# Side-chain swaps in a minibinder for glycyl-tRNA synthetase

The target is a sequence from Acinetobacter glycyl-tRNA synthetase subunit alpha, possibly a single domain. Its site spans helices and loops, mixing hydrophobic and charged side chains.

Target sequence: MRKLTLTLGLLISLQSNASDLREFCDYIEGAIIISSDTEKKYLGKISSSYDSDSIFNEYGKYGGEYSSNSIWNTYSKYGNEYNSYSPFNEYSLNPPIVIKNNRVVAKLTVNDSISNALNPYVLKACNF

The starting binder, 64 residues with two helices at the interface: MSQLDRWQITIYKMLMKEYERVIGEYEKMAKEEEGLSAEELAEYKKLRKAYRHMRKMLKMLENQ

Co-folded model of the target and the binder:
């Protein structure tokens, strides 16, 4: 098997940045993701991969690559890079919002023109 | 510059280093006689897309 994987716990090379990563992960953990369309869909929680609500639960409603409300499903409304409500649309002004403690703390998007943008791939660094 | 921006700059640099390493391994494998399987190619494409988005975002944050 020649399959390679990404692991952020893999090497000491991440040690010099561990406090920033830990601070970010603590800051964002427990936040929820809400769509910006009129439905205001619950898109899951930034939490442990064992949490049924987590975007990192591969078997869950919000983490499965084939789940209709998963941002990781490239065929879903919220995972399709061409959909205006997807965090993966580079040009969208209507990405999902990230809420923690009843406050919008970020907009979940790869669009570099959005103020307070949180890139979804950054969340994978936390290895929840 | 927001605290979120400061954290993400650091994290992008960390992630991009690891992505560069893994992408490079897939590219070495692609040059072998066997090439990449369909599964390996799909994973490679996902990694490159993620890397491109992070690089674009880092460039924008550092130019602010």
């Amino acid at each position: 098997m020649r399959k390679l994987t990404l692991t952020l716990g893999l090497l000491i090379s991440l040690q010099s940045n561990a406090s920033d990563l830990r601070e970010f992960c603590d800051y964002i953990e427990g936040a929820i993701i809400i769509s910006s369309d009129t439905e205001k869909k619950y898109l899951g929680k930034i939490s442990s991969s064992y949490d049924s609500d987590s975007i990192f639960n591969e078997y869950g409603k919000y983490g499965g690559e084939y789940s209709s409300n998963s941002i990781w499903n490239t065929y879903s409304k919220y995972g399709n890079e061409y959909n205006s409500y997807s965090p993966f649309n580079e040009y969208s002004l209507n990405p999902p919002i990230v809420i923690k403690n009843n406050r919008v703390v970020a907009k979940l998007t790869v669009n570099d023109s959005i103020s307070n943008a949180l890139n979804p791939y950054v969340l994978k660094a936390c290895n929840f | 510059m927001s605290q979120l921006d400061r954290w993400q700059i650091t994290i992008y640099k960390m992630l991009m280093k690891e992505y560069e390493r893994v992408i490079g391994e897939y590219e070495k494998m692609a040059k072998e006689e066997e090439g990449l399987s369909a599964e390996e190619l799909a994973e490679y494409k996902k990694l490159r897309k993620a890397y491109r988005h992070m690089r674009k975002m880092l460039k924008m944050l550092e130019n602010q």

All structures and binding changes here are computed by a model, not measured. Each mutant carries swaps in the binder and is compared with the baseline, the best design so far.

## 1. M14L and L15Q

Q: M14 touches target N17; L15 touches target L8, V122 and A125. Is M14L with L15Q affinity-enhancing, affinity-reducing or affinity-neutral?

A: Affinity-reducing, by prediction. L14 meets target I12, while Q15 trades target V122 for a hydrogen bond to the Y121 backbone. Glutamine may suit this hydrophobic patch poorly.

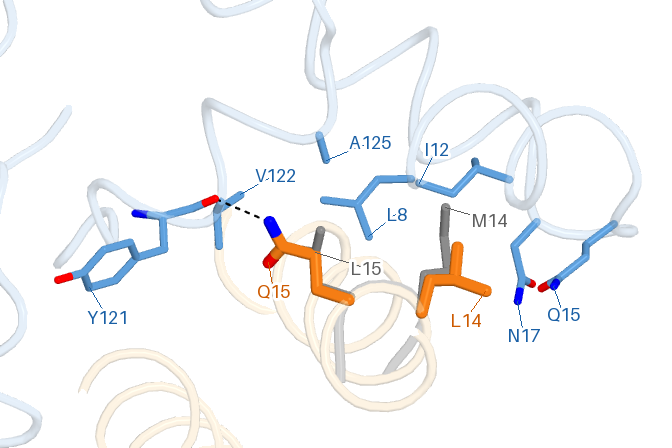
L15Q and M14L (old side chains gray, new orange) with target I12, Y121 and V122 (blue). In every panel, a dashed line is a polar contact in that particular model; the text follows the consensus of the predictions, so the two can differ.

## 2. H53L and M60R

Q: H53 rests against target E90 and V110, M60 against target D112. Any binding penalty from H53L with M60R?

A: None; a bonus is predicted, and both swaps join the baseline. L53 keeps the same partners, R60 hydrogen-bonds to the backbone of target D112, and binder K56 gains a salt bridge to that aspartate. Hydrophobic packing and added positive charge may both help.

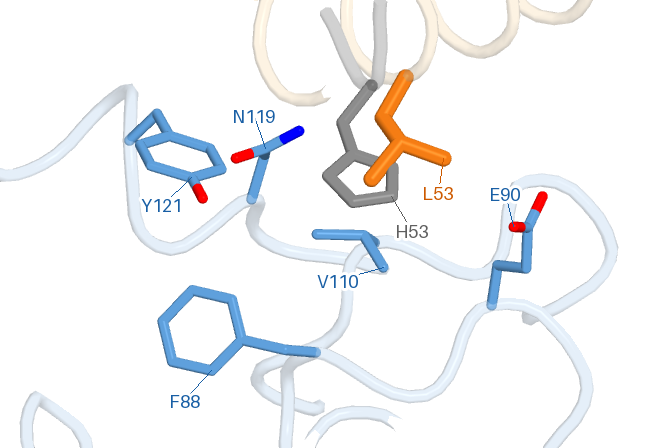
H53L with target E90, V110 and Y121.

## 3. E18K and R21A

Q: E18 contacts target L6, L8 and L11; R21 grazes target T5 and T7. Does E18K with R21A hurt binding?

A: No, predicted binding is essentially unchanged, and the baseline stays. K18 only brushes target I12 and S13, A21 has no stable partner, and some packing on target L4 and L6 disappears. These contacts may contribute little.

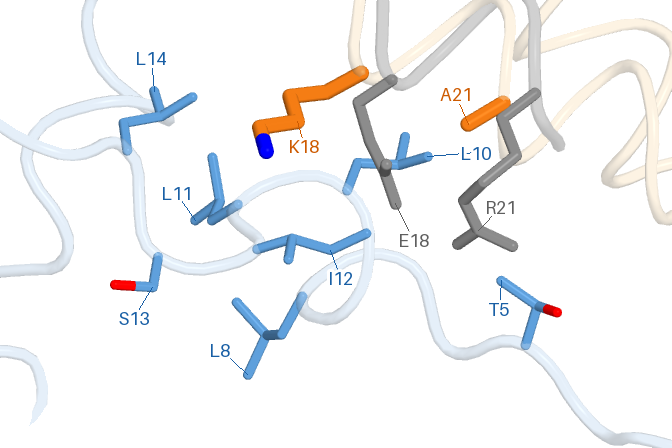
E18K and R21A with target T5, L11, I12 and S13.

## 4. K56H and M57L

Q: K56 forms salt bridges with target E90 and D112; M57 touches target V110 and D112. Should we expect K56H with M57L to boost binding?

A: No, expect a steep decline. H56 merely grazes target E90, and L57 keeps only target V110. Mostly uncharged histidine is probably a poor substitute for lysine between two acids.

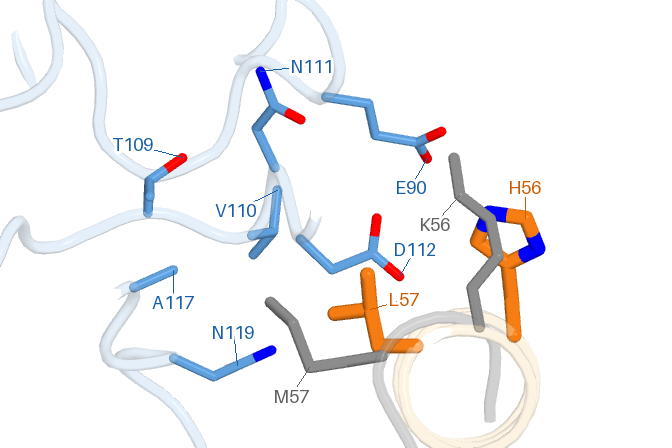
M57L and K56H with target E90, V110 and D112.

## 5. L15F and L36I

Q: L15 sits among target L8, V122 and A125; loop residue L36 skims target R2. True or false: L15F with L36I strengthens binding?

A: False; modelled binding weakens. F15 exchanges target L8 for K124, I36 makes no lasting contact, and binder K56 loses its bridge to target D112. The ring may be too bulky here.

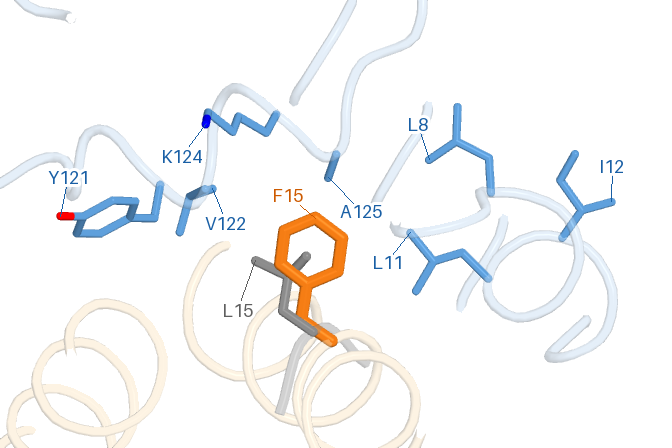
L15F with target L8, V122, K124 and A125.

## 6. A50W and R52H

Q: A50 touches target Y121; R52 pairs with target E90. Is A50W with R52H deleterious to binding?

A: Yes, deleterious in the model. W50 hydrogen-bonds to target Y121, but H52 disengages and binder K56 loses its bridge to target D112. Added bulk or lost charge pairing could be responsible.

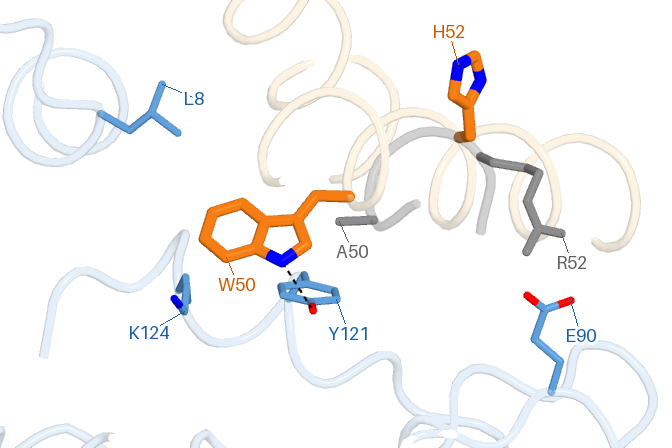
A50W and R52H with target E90 and Y121.

## 7. Y12R and L15F

Q: Y12 lies against target N119 and V122, L15 against target L8, V122 and A125. How would you categorise the effect of Y12R with L15F on affinity?

A: As a predicted reduction. R12 finds no stable partner, and F15 touches only target K124 and A125. Binder Q8 also leaves target V122, so uncovering that valine is a plausible cost.

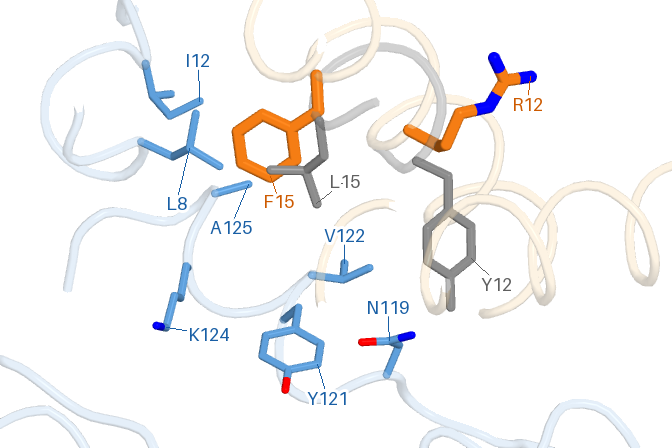
L15F and Y12R with target N119, V122 and A125.

## 8. T10R and M29E

Q: T10 touches target N17 and hydrogen-bonds to D20; M29 contacts target R2 and L4. Any binding penalty from T10R with M29E?

A: Yes, a computed penalty. R10 forms a salt bridge with target D20 but leaves N17, and E29 loses both partners. The lost packing probably outweighs the new charge pair.

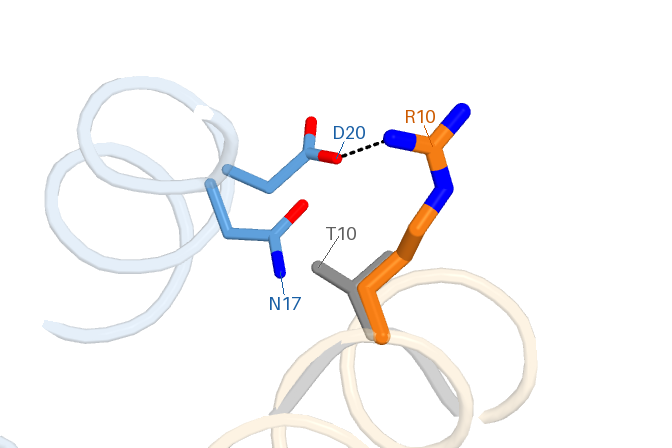
T10R with target N17 and D20.

## 9. L4E and L53A

Q: Binder L4 nestles against target F24, N116 and L118, and L53 against target E90 and V110. Does L4E with L53A hurt binding?

A: Yes, it hurts predicted binding severely. The binder cannot be placed reliably, so contacts offer no explanation. Removing a leucine from each helix may undermine hydrophobic anchoring.

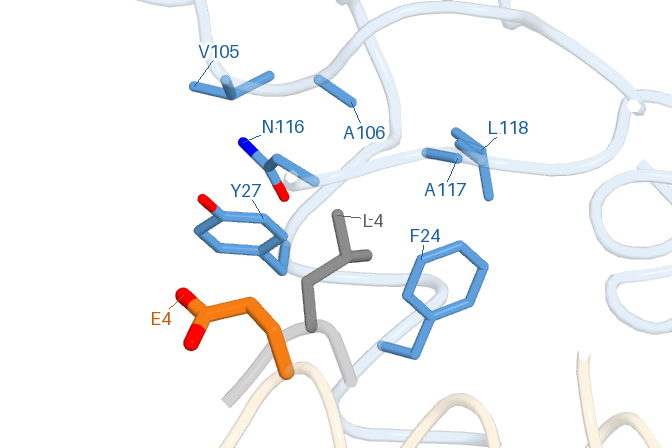
L4E with target F24, N116 and L118.

## 10. R21D and R52M

Q: R21 brushes target T5 and T7; R52 bridges to target E90. Should we expect R21D with R52M to boost binding?

A: No, expect about the same, so the baseline stays. Neither new residue holds a contact, but binder K49 picks up target E90, perhaps compensating for the arginine.

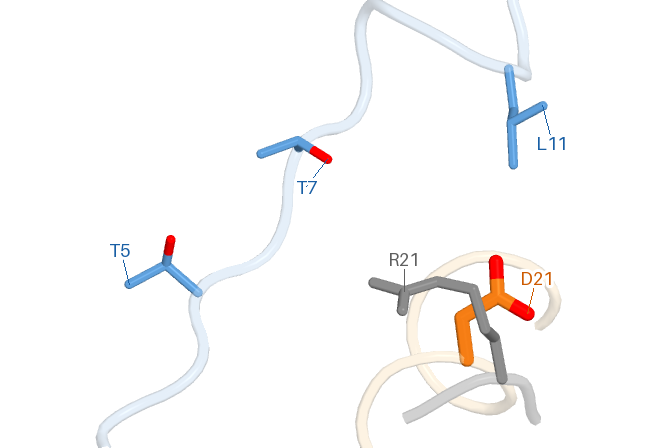
R21D with target T5 and T7.

## 11. L53H and M57F

Q: L53 contacts target E90 and V110; M57 contacts target V110 and D112. True or false: L53H with M57F strengthens binding?

A: False; predicted binding is much weaker. H53 trades target E90 for Y121, F57 adds target A117 and N119, and binder K56 loses its bridge to target D112. Two rings may crowd this patch.

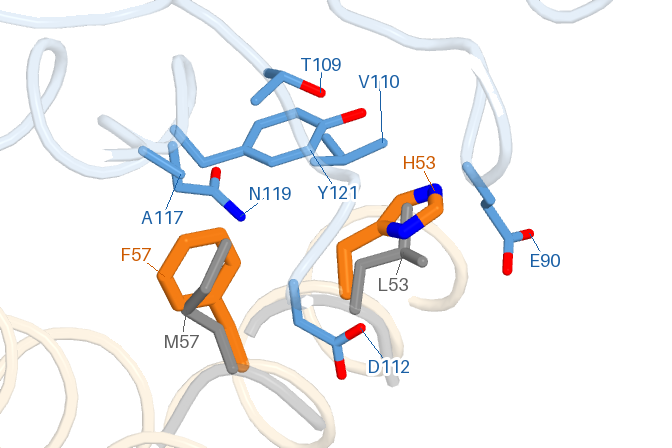
M57F and L53H with target V110, D112 and Y121.

## 12. W7R and Y26F

Q: W7 spans target D20, E23, F24 and Y27, hydrogen-bonding to E23; Y26 touches target L4. Is W7R with Y26F deleterious?

A: Yes, strongly so in the prediction. F26 keeps its partner, but R7 retains only target F24 and Y27. Despite the nearby acids, arginine apparently cannot replace the broad indole ring.

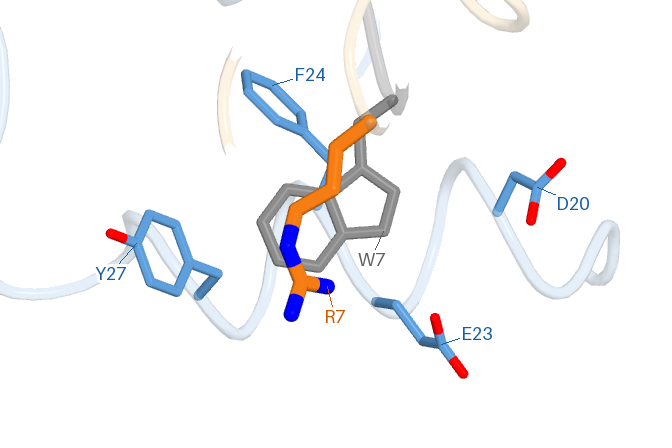
W7R with target D20, E23, F24 and Y27.

## 13. W7F and K49Y

Q: W7 covers that same target helix, and K49 pairs with target E81. Is W7F with K49Y affinity-enhancing, affinity-reducing or affinity-neutral?

A: Sharply affinity-reducing, as modelled. F7 touches only target E23 and F24, with no hydrogen bond, while Y49 gives up the salt bridge and meets target Y121. Either loss could matter.

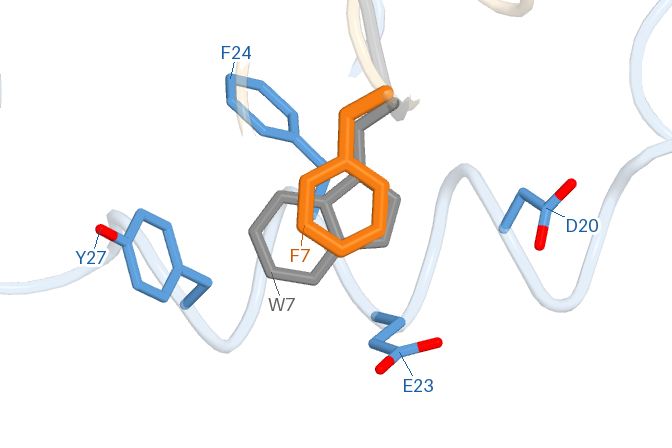
W7F with target E23, F24 and Y27.

## 14. W7Y and E25Y

Q: W7 donates its hydrogen bond to target E23; E25 leans on target L4. Any binding penalty from W7Y with E25Y?

A: Yes, a penalty is predicted. Y25 keeps its partner. Y7 reaches target E23, F24 and Y27, but misses D20 and the hydrogen bond, suggesting that an aromatic ring alone is insufficient.

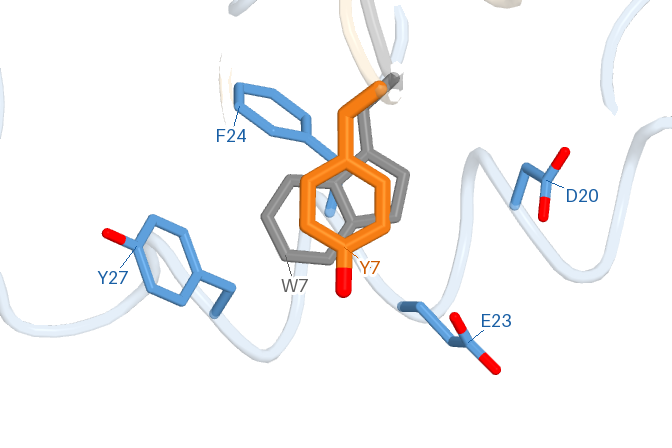
W7Y with target D20, E23, F24 and Y27.

## 15. A50E and M57Q

Q: A50 meets target Y121; M57 meets target V110 and D112. Does A50E with M57Q hurt binding?

A: No, it is predicted to help, and both swaps enter the baseline. E50 keeps target Y121 and adds a salt bridge to K124; Q57 keeps target D112. The charge pair may help, as may an amide beside this largely polar loop.

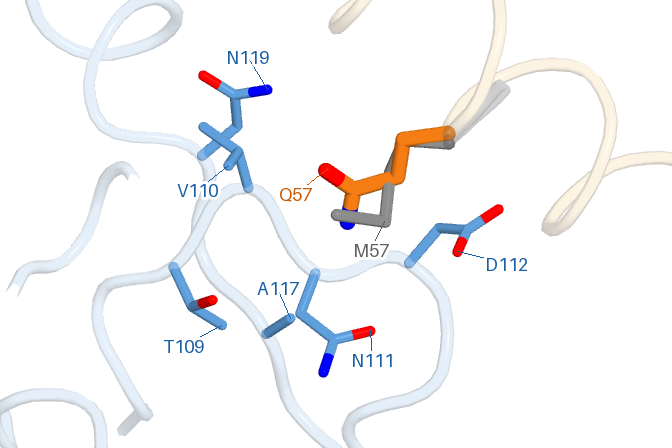
M57Q with target V110, D112 and N119.

## 16. Y12L and R48K

Q: Y12 touches target V122 and now hydrogen-bonds to N119; R48 has no regular partner. Should we expect Y12L with R48K to boost binding?

A: Yes, a boost is expected, and the baseline takes both swaps. L12 keeps only target V122, while binder Q57 gains a hydrogen bond to target A117's backbone and binder R60 a salt bridge to target D112. The smaller leucine may let the second helix settle better.

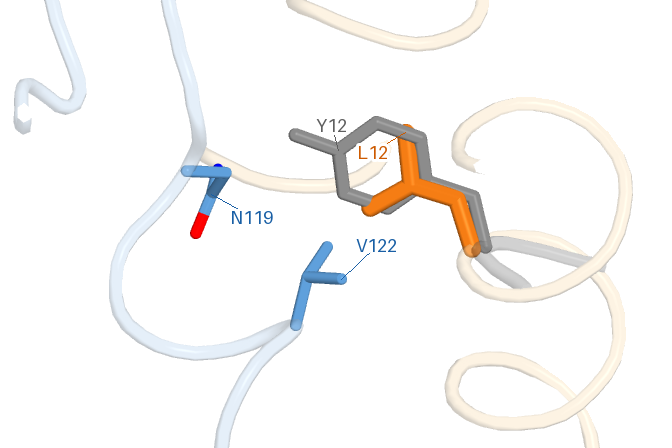
Y12L with target N119 and V122.

## 17. L4N and L53V

Q: Binder L4 touches target F24 and N116; L53 touches target E90, V110 and Y121. True or false: L4N with L53V strengthens binding?

A: False; computed binding is far weaker. N4 hydrogen-bonds to target N116 but leaves F24, and V53 reaches only target V110. Binder Q8 and Q57 lose hydrogen bonds to the target backbone, perhaps because both helices are less well seated.

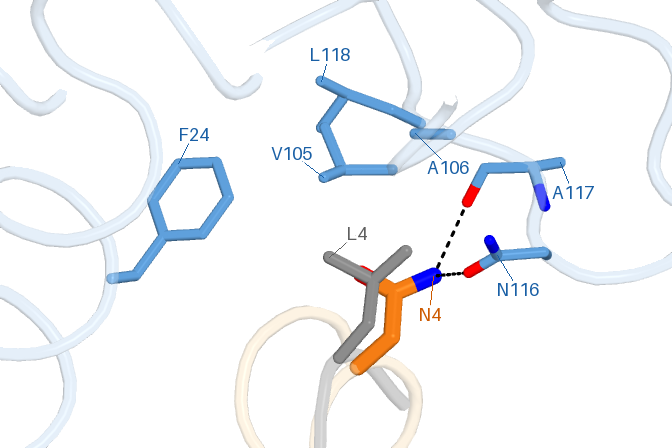
L4N with target F24 and N116.

## 18. L4A and T10H

Q: Binder L4 rests on target F24 and N116, T10 on target N17 and D20. Is L4A with T10H deleterious?

A: Yes, it is predicted to be. A4 loses contact, and H10 keeps the hydrogen bond to target D20 but leaves N17. Alanine is probably too short to reach the target's phenylalanine.

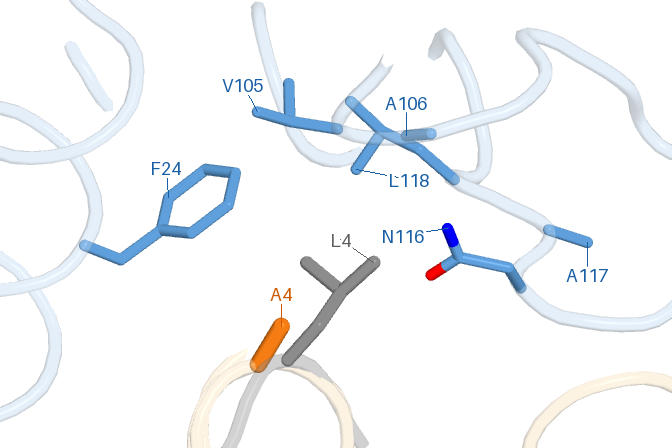
L4A with target F24 and N116.

## 19. E50D and L53V

Q: E50 and L53 both contact target Y121, with L53 also on target E90 and V110. Does E50D with L53V count as affinity-enhancing, affinity-reducing or affinity-neutral?

A: Affinity-reducing, in the model. D50 still touches target Y121, but binder V53 and M54 do not, and Q57 loses its bond to target A117. Shorter side chains may loosen the packing around the tyrosine.

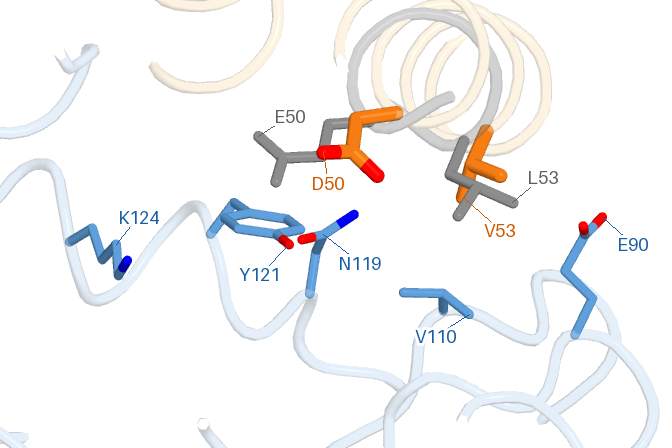
L53V and E50D with target E90, V110 and Y121.

## What this target wants

The best design is mutant 16, carrying Y12L, R48K, A50E, H53L, M57Q and M60R. Its predicted binding is far better than the starting binder's.

Final sequence: MSQLDRWQITILKMLMKEYERVIGEYEKMAKEEEGLSAEELAEYKKLKKEYRLMRKQLKRLENQ

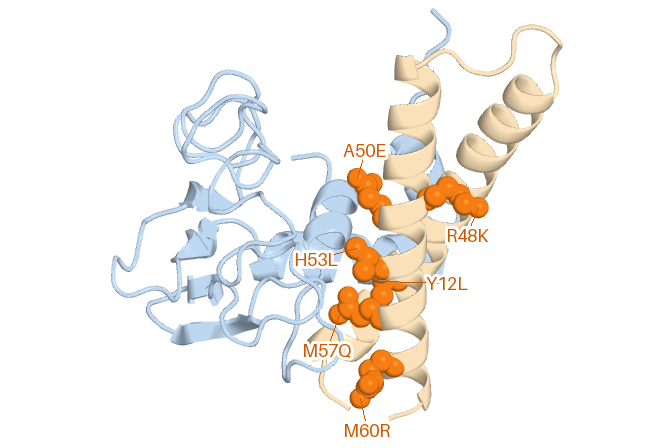
The final complex, with the target pale blue, the binder pale orange and the changed side chains as orange spheres.

Because the swaps come in pairs, preferences at single positions are inferences. On the binder's first helix, the predictions favor tryptophan at 7, covering target F24 and Y27 while bonding to E23. They also favor leucine at 4 against target F24, leucines at 12 and 15 around target V122, and threonine at 10 beside target D20.

On the second helix, they favor leucine at 53 against target V110 and Y121, glutamate at 50 beside that tyrosine, and glutamine at 57 bonding to the target loop. Positive side chains at 56 and 60 complement the acidic patch of target E90 and D112.

Binder positions 18, 21 and 52 appear to tolerate some change. The predictions discourage replacing binder W7, making positions 4 or 53 smaller or polar, putting glutamine or phenylalanine at 15, and giving up the charge at 56.